# Side-chain changes in a minibinder for a Flavihumibacter CHRD domain

Target, a CHRD domain-containing protein from Flavihumibacter: MQLKWKWMNLVCLLGIVLLFSSCKKDDAGPALQNETYPLVNLSSGSSQAAGTFRILEQSNGNAAVEINLDQAFRINGARLNAVIVTTEETSGSELVYANLGQIDGGSARVLINPVMQLSNNRAISYDDLTSRTGYTLKLLNGANVQASGQIQ

Starting binder, 92 residues: SERERIFEEYRRRFEALARAEFDRQIALYEERNGPASPEVRAGAERVLENSPEDYEEYLRKLIAKGVSNLEAKVEDEVDLFVQKLRVFLEKQ

A model of the two together, with the target as the first chain:
């Protein structure tokens, strides 16, 4: 009974692989990578969806960041400071890893390219930035955190 | 394995460079503030102790992705450690 069951599963797995291989003839070559992360607003005392940010690989390997705020969180006429931060765990102090600059608070979509590490003014690669698990993108309106999201 | 040898090589390079920068930053702090208290030294050591754990996770991810030029990544990580240590020391 177990031998028959294992043999059937092996045949099915091989059949599935062959079918998928045959059906994927016009797959493009390697595509540039991207990853999308949620942005939230915490001002109401609970987490509200506020949009997304997306890390995109450029052809030279650099990271670009695309920010898309949901309509309810856009602020016409505001300038938002965009940063990627980490925490120094001993003191609890926040440290800016990358300064993405000011963005228009009323815009639907903003692209930042390249993303520069603040401490050394070097462009950050897609692989570097997406490997910074736990780092947080923040959109700041003065002292107010309009939106934030973690790289995961 | 080859990946383990690369990991150990760059881990050791980071630790050596981070310790050298630690000593430099402590010396700069003491020049301005007098001898560092035991509490300041213990806090700075914790910043140093936290940095290898973060770096090891990051380095493993980079090696798994096949990233080249790991020496430049060590330099970037040492810069990050130095900024974290400065932020800690400025609050003392």
């Amino acid at each position: 009974m177990q031998l028959k069951w294992k043999w059937m599963n092996l045949v099915c797995l091989l059949g599935i692989v062959l079918l998928f291989s045959s059906c994927k003839k016009d797959d493009a070559g390697p595509a540039l990578q991207n990853e999308t992360y949620p942005l939230v607003n915490l001002s109401s005392g609970s987490s509200q969806a506020a949009g997304t940010f997306r890390i995109l690989e450029q052809s030279n390997g650099n990271a670009a960041v695309e920010i898309n705020l949901d309509q309810a969180f856009r602020i016409n006429g505001a300038r938002l400071n965009a940063v990627i931060v980490t925490t120094e765990e001993t003191s609890g102090s926040e440290l800016v890893y990358a300064n993405l600059g000011q963005i228009d608070g009323g815009s639907a979509r903003v692209l930042i390219n390249p993303v520069m590490q603040l401490s050394n003014n070097r462009a950050i690669s897609y692989d570097d930035l997406t490997s910074r698990t736990g780092y947080t993108l923040k959109l700041l309106n003065g002292a107010n955190v309009q939106a934030s999201g973690q790289i995961q | 394995s080859e990946r383990e040898r690369i990991f150990e090589e760059y881990r050791r390079r980071f630790e050596a460079l981070a310790r050298a920068e630690f000593d430099r930053q402590i010396a700069l702090y003491e020049e301005r503030n007098g001898p560092a208290s035991p509490e300041v030294r213990a806090g700075a050591e914790r910043v140093l102790e936290n940095s290898p754990e973060d770096y090891e996770e990051y380095l493993r991810k980079l090696i798994a992705k096949g990233v080249s030029n790991l020496e430049a990544k060590v330099e970037d990580e040492v810069d990050l450690f130095v900024q974290k240590l400065r932020v800690f020391l400025e609050k003392q």

The site spans a short target helix bearing D127, D128 and S131, strands bearing E88 and L95, and loops bearing E89, T90, N120, R122 and R132. The binder meets it mainly through helices 2, 3 and 4. All structures and binding effects here are computed, and none is measured. Each variant is made from the running best and compared with it, beginning with the starting binder.

## The target's short helix and strands

Binder L62, in helix 3, only grazes target D127, D128 and S131. What does L62H do?

Result: Affinity is expected to stay about the same, so the change is not kept. Histidine just brushes target S125, D127 and D128, suggesting a position too peripheral to matter much.

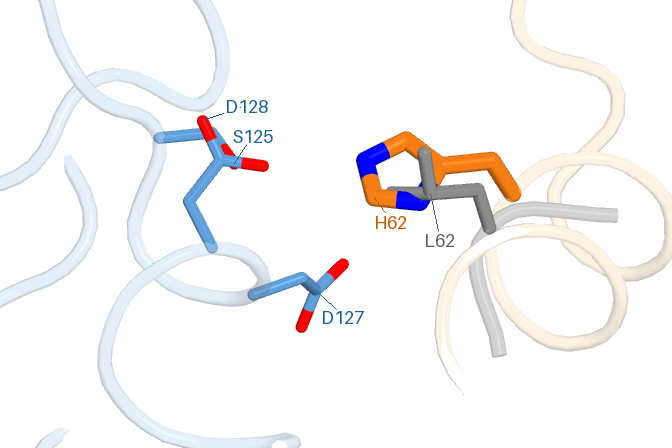
L62H near target S125, D127 and D128, with the old side chain gray, the new one orange and target residues blue. Dashes in these pictures mark polar contacts in a single prediction; the text goes by what most predictions agree on, which may be fewer bonds.

Binder K65, in helix 3, rests against target D127 and hydrogen-bonds to T130 and S131. Binder Q83, in helix 4, lies against target L95 and S119. How does K65Y+Q83W fare?

Result: The pair is expected to reduce affinity sharply and is dropped. The binder has no reliable placement. Lost charge or added bulk could be responsible, but the two changes cannot be separated.

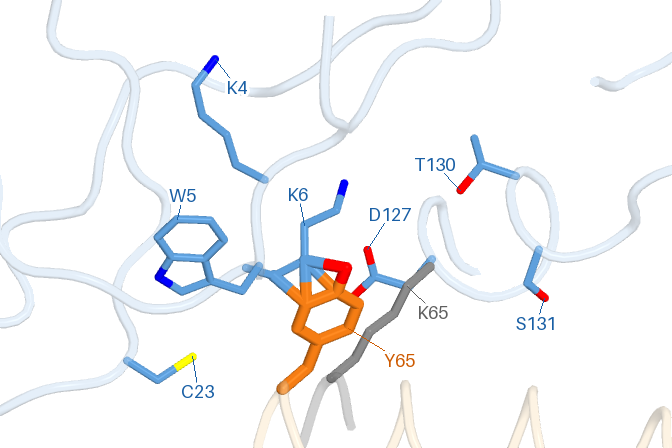
K65Y with target residues including D127, T130 and S131.

Binder K84, in helix 4, leans on target E88. What follows from K84F?

Result: This change is expected to reduce affinity and is discarded. The ring touches target T86, E88 and L95, yet the broader contact does not pay. Lysine's positive charge and flexibility probably suit the acidic E88 better.

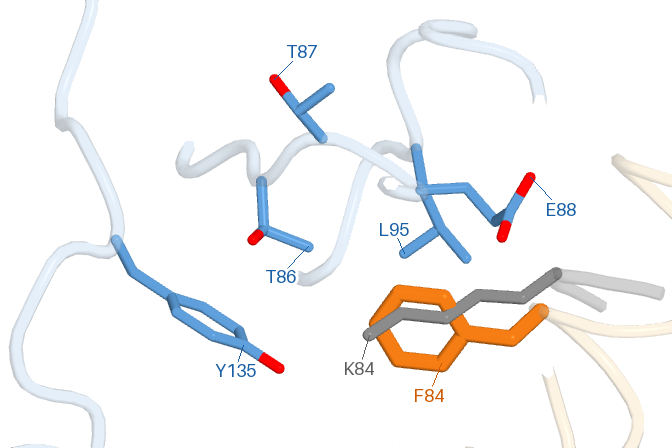
K84F beside target T86, E88 and L95.

Binder K61, in helix 3, contacts target S131 and hydrogen-bonds to T133, while binder K65 reaches target D127, T130 and S131. What about K61A+K65A?

Result: A large reduction in affinity is expected, and both lysines stay. Neither alanine holds a contact, and binder V67 loses target D127. Long, charged side chains appear useful here, though each lysine's share is unknown.

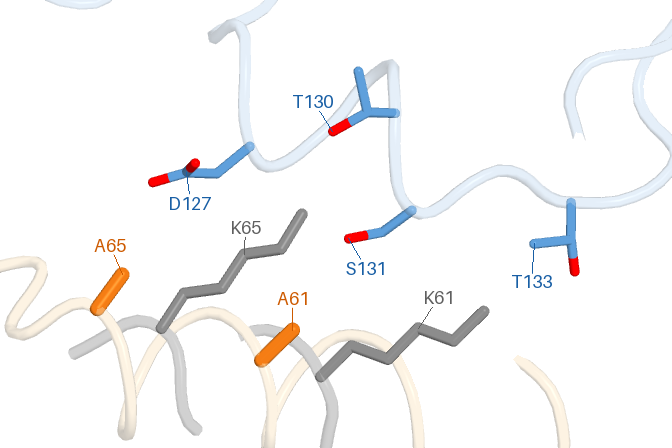
K61A+K65A with target D127, T130, S131 and T133.

Binder L62 sits at the fringe of the target's short helix. How does L62Q compare?

Result: Expected affinity hardly moves, and the starting binder remains the running best. Glutamine only skims target D127, again suggesting that this side chain contributes little.

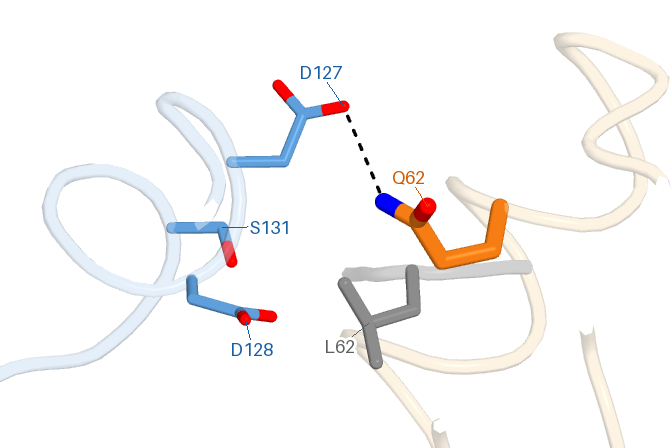
L62Q near target D127, D128 and S131.

## Around target R132 and E88

Binder Y58, in helix 3, lies against target D128, S131 and R132 and hydrogen-bonds to D128. Binder Q83 touches target L95 and S119. What does Y58F+Q83D do?

Result: The pair is expected to enhance affinity and becomes the running best. F58 keeps the ring's contacts without the hydroxyl, and D83 keeps glutamine's neighbors. Binder D79 gains a hydrogen bond to target N120, and the backbone-mediated pairing of binder D76 with target Q117 adds another. Helix 4 may be better seated, but neither change can claim the credit alone.

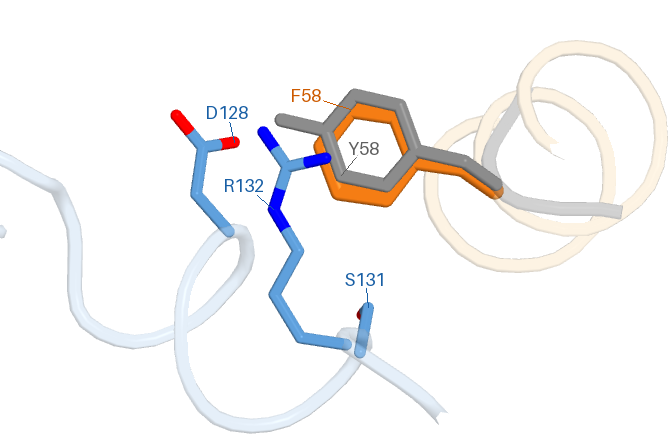
Y58F against target D128, S131 and R132.

In helix 4, binder K73 forms a salt bridge with target D128 and a hydrogen bond with S125. Binder K84 now touches target E88 and L95. What happens with K73V+K84E?

Result: Expected affinity falls steeply, no dependable pose emerges, and the pair is set aside. Valine cannot form the salt bridge, and glutamate would put a negative charge beside target E88. Either could explain the loss.

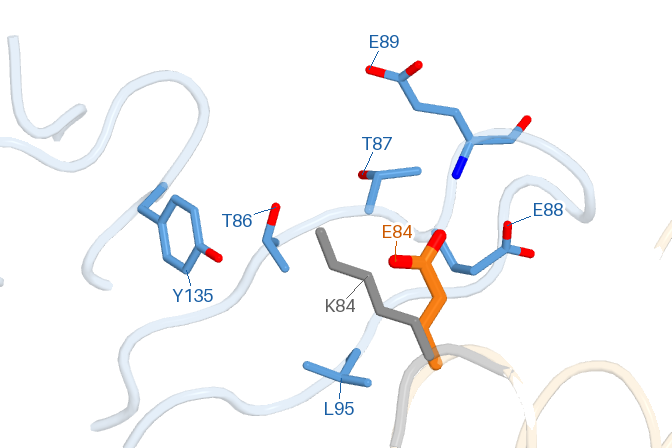
K84E with target T86, E88, E89 and L95.

Binder E53, in a loop, has no lasting target contact. Binder E77, in helix 4, forms a salt bridge with target R132. How does E53R+E77S fare?

Result: These changes are expected to enhance affinity, and both are carried forward. R53 forms a salt bridge with target E89, while S77 holds target R132 through a hydrogen bond. Binder L80 also meets R132, and binder D83 hydrogen-bonds to target Q117 and S119. Better charge matching near E89 is a plausible reason, though it is not tested separately.

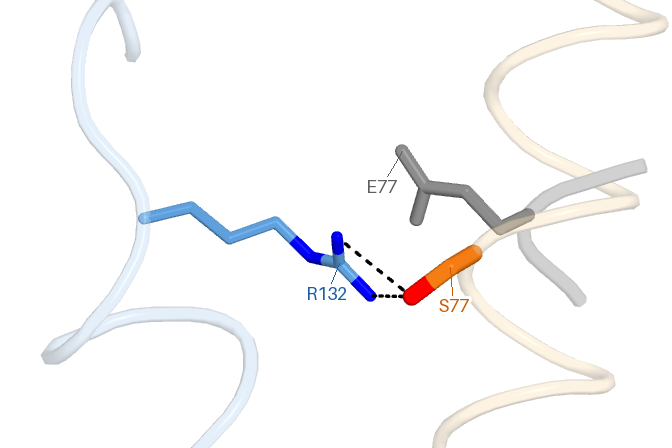
E77S beside target R132.

## The acidic patches at target D127 and E88

Binder L62 now rests against target D127, and binder K84 against target E88 and L95. What comes of L62M+K84P?

Result: The variant is expected to reduce affinity greatly and is dropped, with no trustworthy pose. Proline is the likelier cause, since it removes the charge and tends to disrupt helices, while position 62 tolerates the earlier changes. Methionine is not tested alone, however.

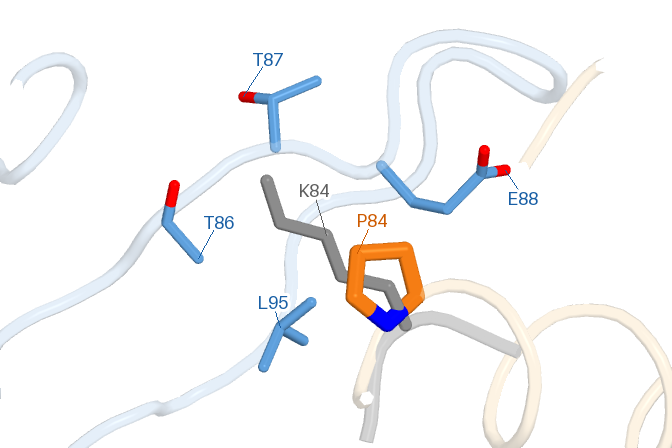
K84P with target T86, T87, E88 and L95.

Binder V67, in a loop, grazes target D127, and binder K84 still meets target E88 and L95. What is the effect of V67K+K84W?

Result: Much lower affinity is expected, so neither is kept. K67 forms a salt bridge with target D127, and W84 spreads over target T86, T87, E88, S93, E94 and L95. Binder F88, however, loses target E88 and T90. The bulky ring may displace that end of helix 4, although K67 could contribute. More contacts need not mean a better fit.

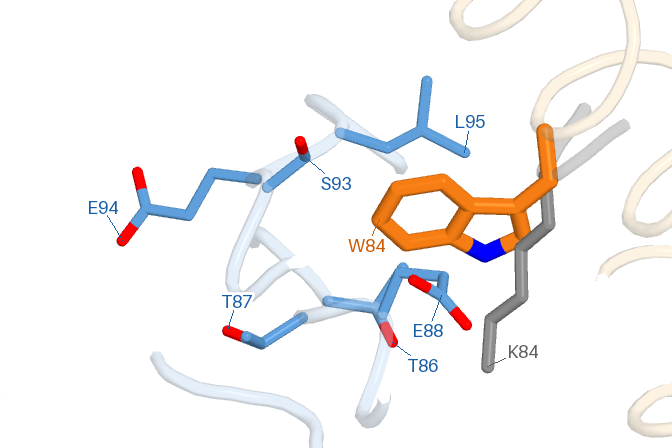
K84W among target T86, T87, E88, S93, E94 and L95.

Binder V47, in helix 2, and F88, in helix 4, both touch target E88 and T90. What does V47T+F88L do?

Result: The pair is expected to leave affinity essentially unchanged and is not adopted. T47 hydrogen-bonds to both target residues, and L88 preserves the ring's contacts. The new bonds may merely replace bonds to water, or the changes may offset each other.

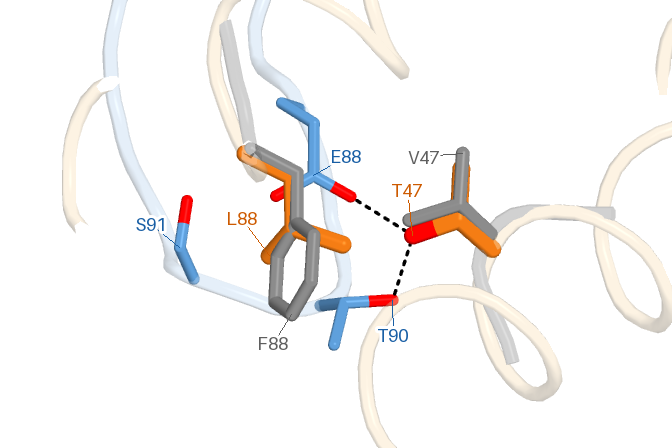
V47T+F88L near target E88, T90 and S91.

Binder K65 now forms a salt bridge with target D127, while binder K84 lies against target E88 and L95. What about K65E+K84H?

Result: Affinity is expected to drop heavily, and the lysines are retained. The model finds no convincing arrangement. Glutamate would repel target D127, and the shorter, mostly neutral histidine may substitute poorly for lysine near E88.

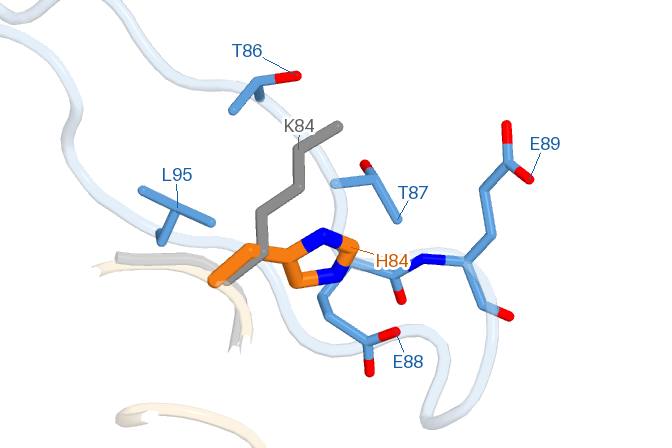
K84H with target T86, E88, E89 and L95.

Binder R46, in helix 2, touches target T90, and binder K65 pairs with target D127. How does R46Q+K65E fare?

Result: This pair is expected to reduce affinity severely and is discarded. The pose is again uncertain. K65E is common to this variant and the previous one, which points toward the charge reversal without isolating it.

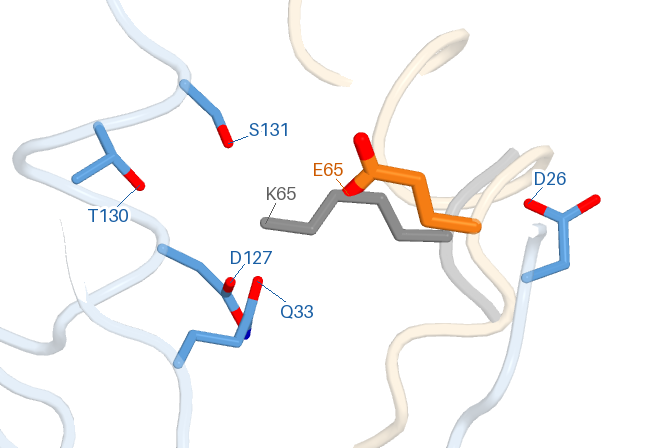
K65E with target residues including D127, T130 and S131.

## Facing the target's arginines

Binder F58 lies against target D128, S131 and R132. What follows from F58D?

Result: On its own, this change is expected to reduce affinity by a wide margin, so F58 stays. Aspartate keeps only target R132, which loses its contacts with binder S77 and L80. The ring probably supplies a broad surface that a short acid cannot, and aspartate also brings negative charge near target D128.

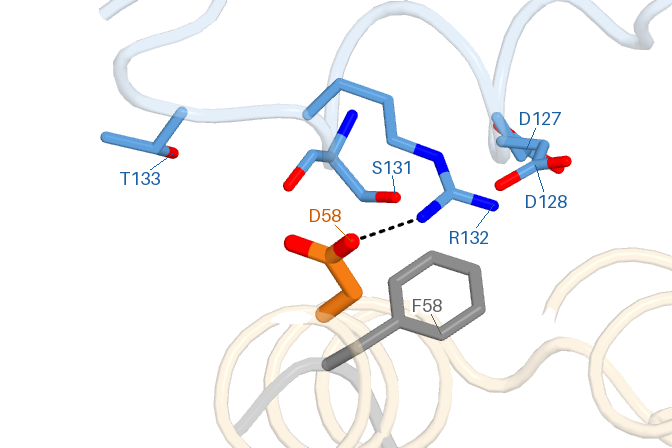
F58D with target D127, D128, S131, R132 and T133.

Binder A72, in helix 4, makes no persistent contact with the target. What does A72E do?

Result: The change is expected to enhance affinity and is kept. Glutamate reaches target R122, where opposite charges may help, although the contact is not a salt bridge. Binder D54 also leaves the like-charged target E89, touches R132 and hydrogen-bonds to T133. Part of the gain may come from this rearrangement.

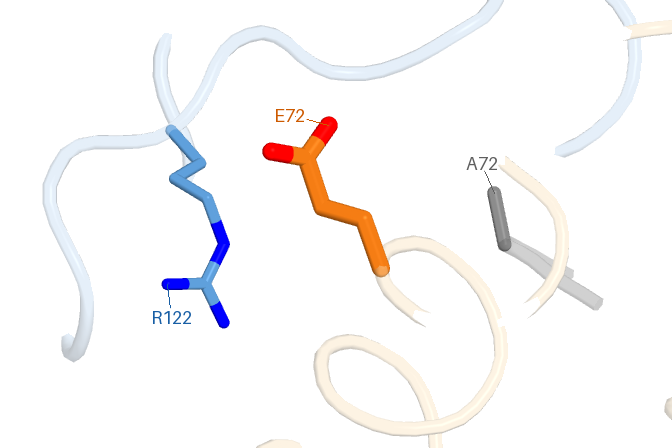
A72E beside target R122.

## What the target wants

The overall best carries E53R+Y58F+A72E+E77S+Q83D. Its modelled interface is confident, and it is expected to enhance affinity greatly over the starting binder.

Final sequence: SERERIFEEYRRRFEALARAEFDRQIALYEERNGPASPEVRAGAERVLENSPRDYEEFLRKLIAKGVSNLEEKVEDSVDLFVDKLRVFLEKQ

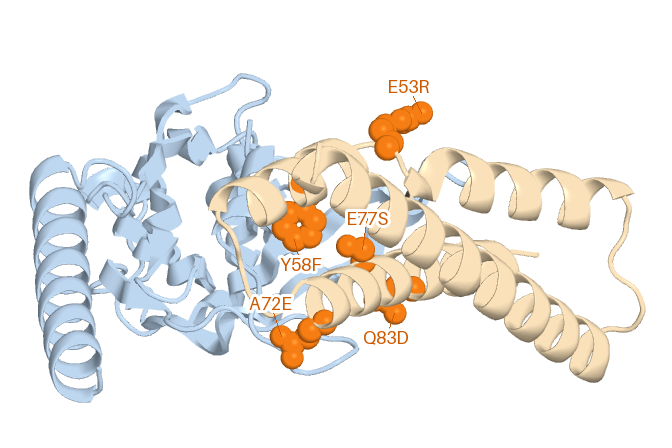
The final complex, with the target pale blue, the binder pale orange and the changed side chains as orange spheres.

The predictions favor charges matched to each patch. Positive binder residues suit the acidic parts: R53 at target E89, K61 and K65 around target D127, and K84 at target E88 and L95. Binder K73, which ends up hydrogen-bonded to the backbone of target A123, is also worth keeping. Acidic binder residues E72, D76 and D79 suit target R122, with the aspartates also bonding to N120. Short polar side chains serve at binder S77 and D83, opposite target R132 and S119.

The predictions also favor an aromatic ring at binder position 58, against target D127, D128 and R132. Binder position 62 accepts histidine or glutamine, and positions 47 and 88 accept a modest paired change. They argue against an acid at binder position 58 and against replacing K65 or K84, even with a ring that touches more of the target. The evidence for K84 includes a single change, while that for K61, K65 and K73 comes only from pairs.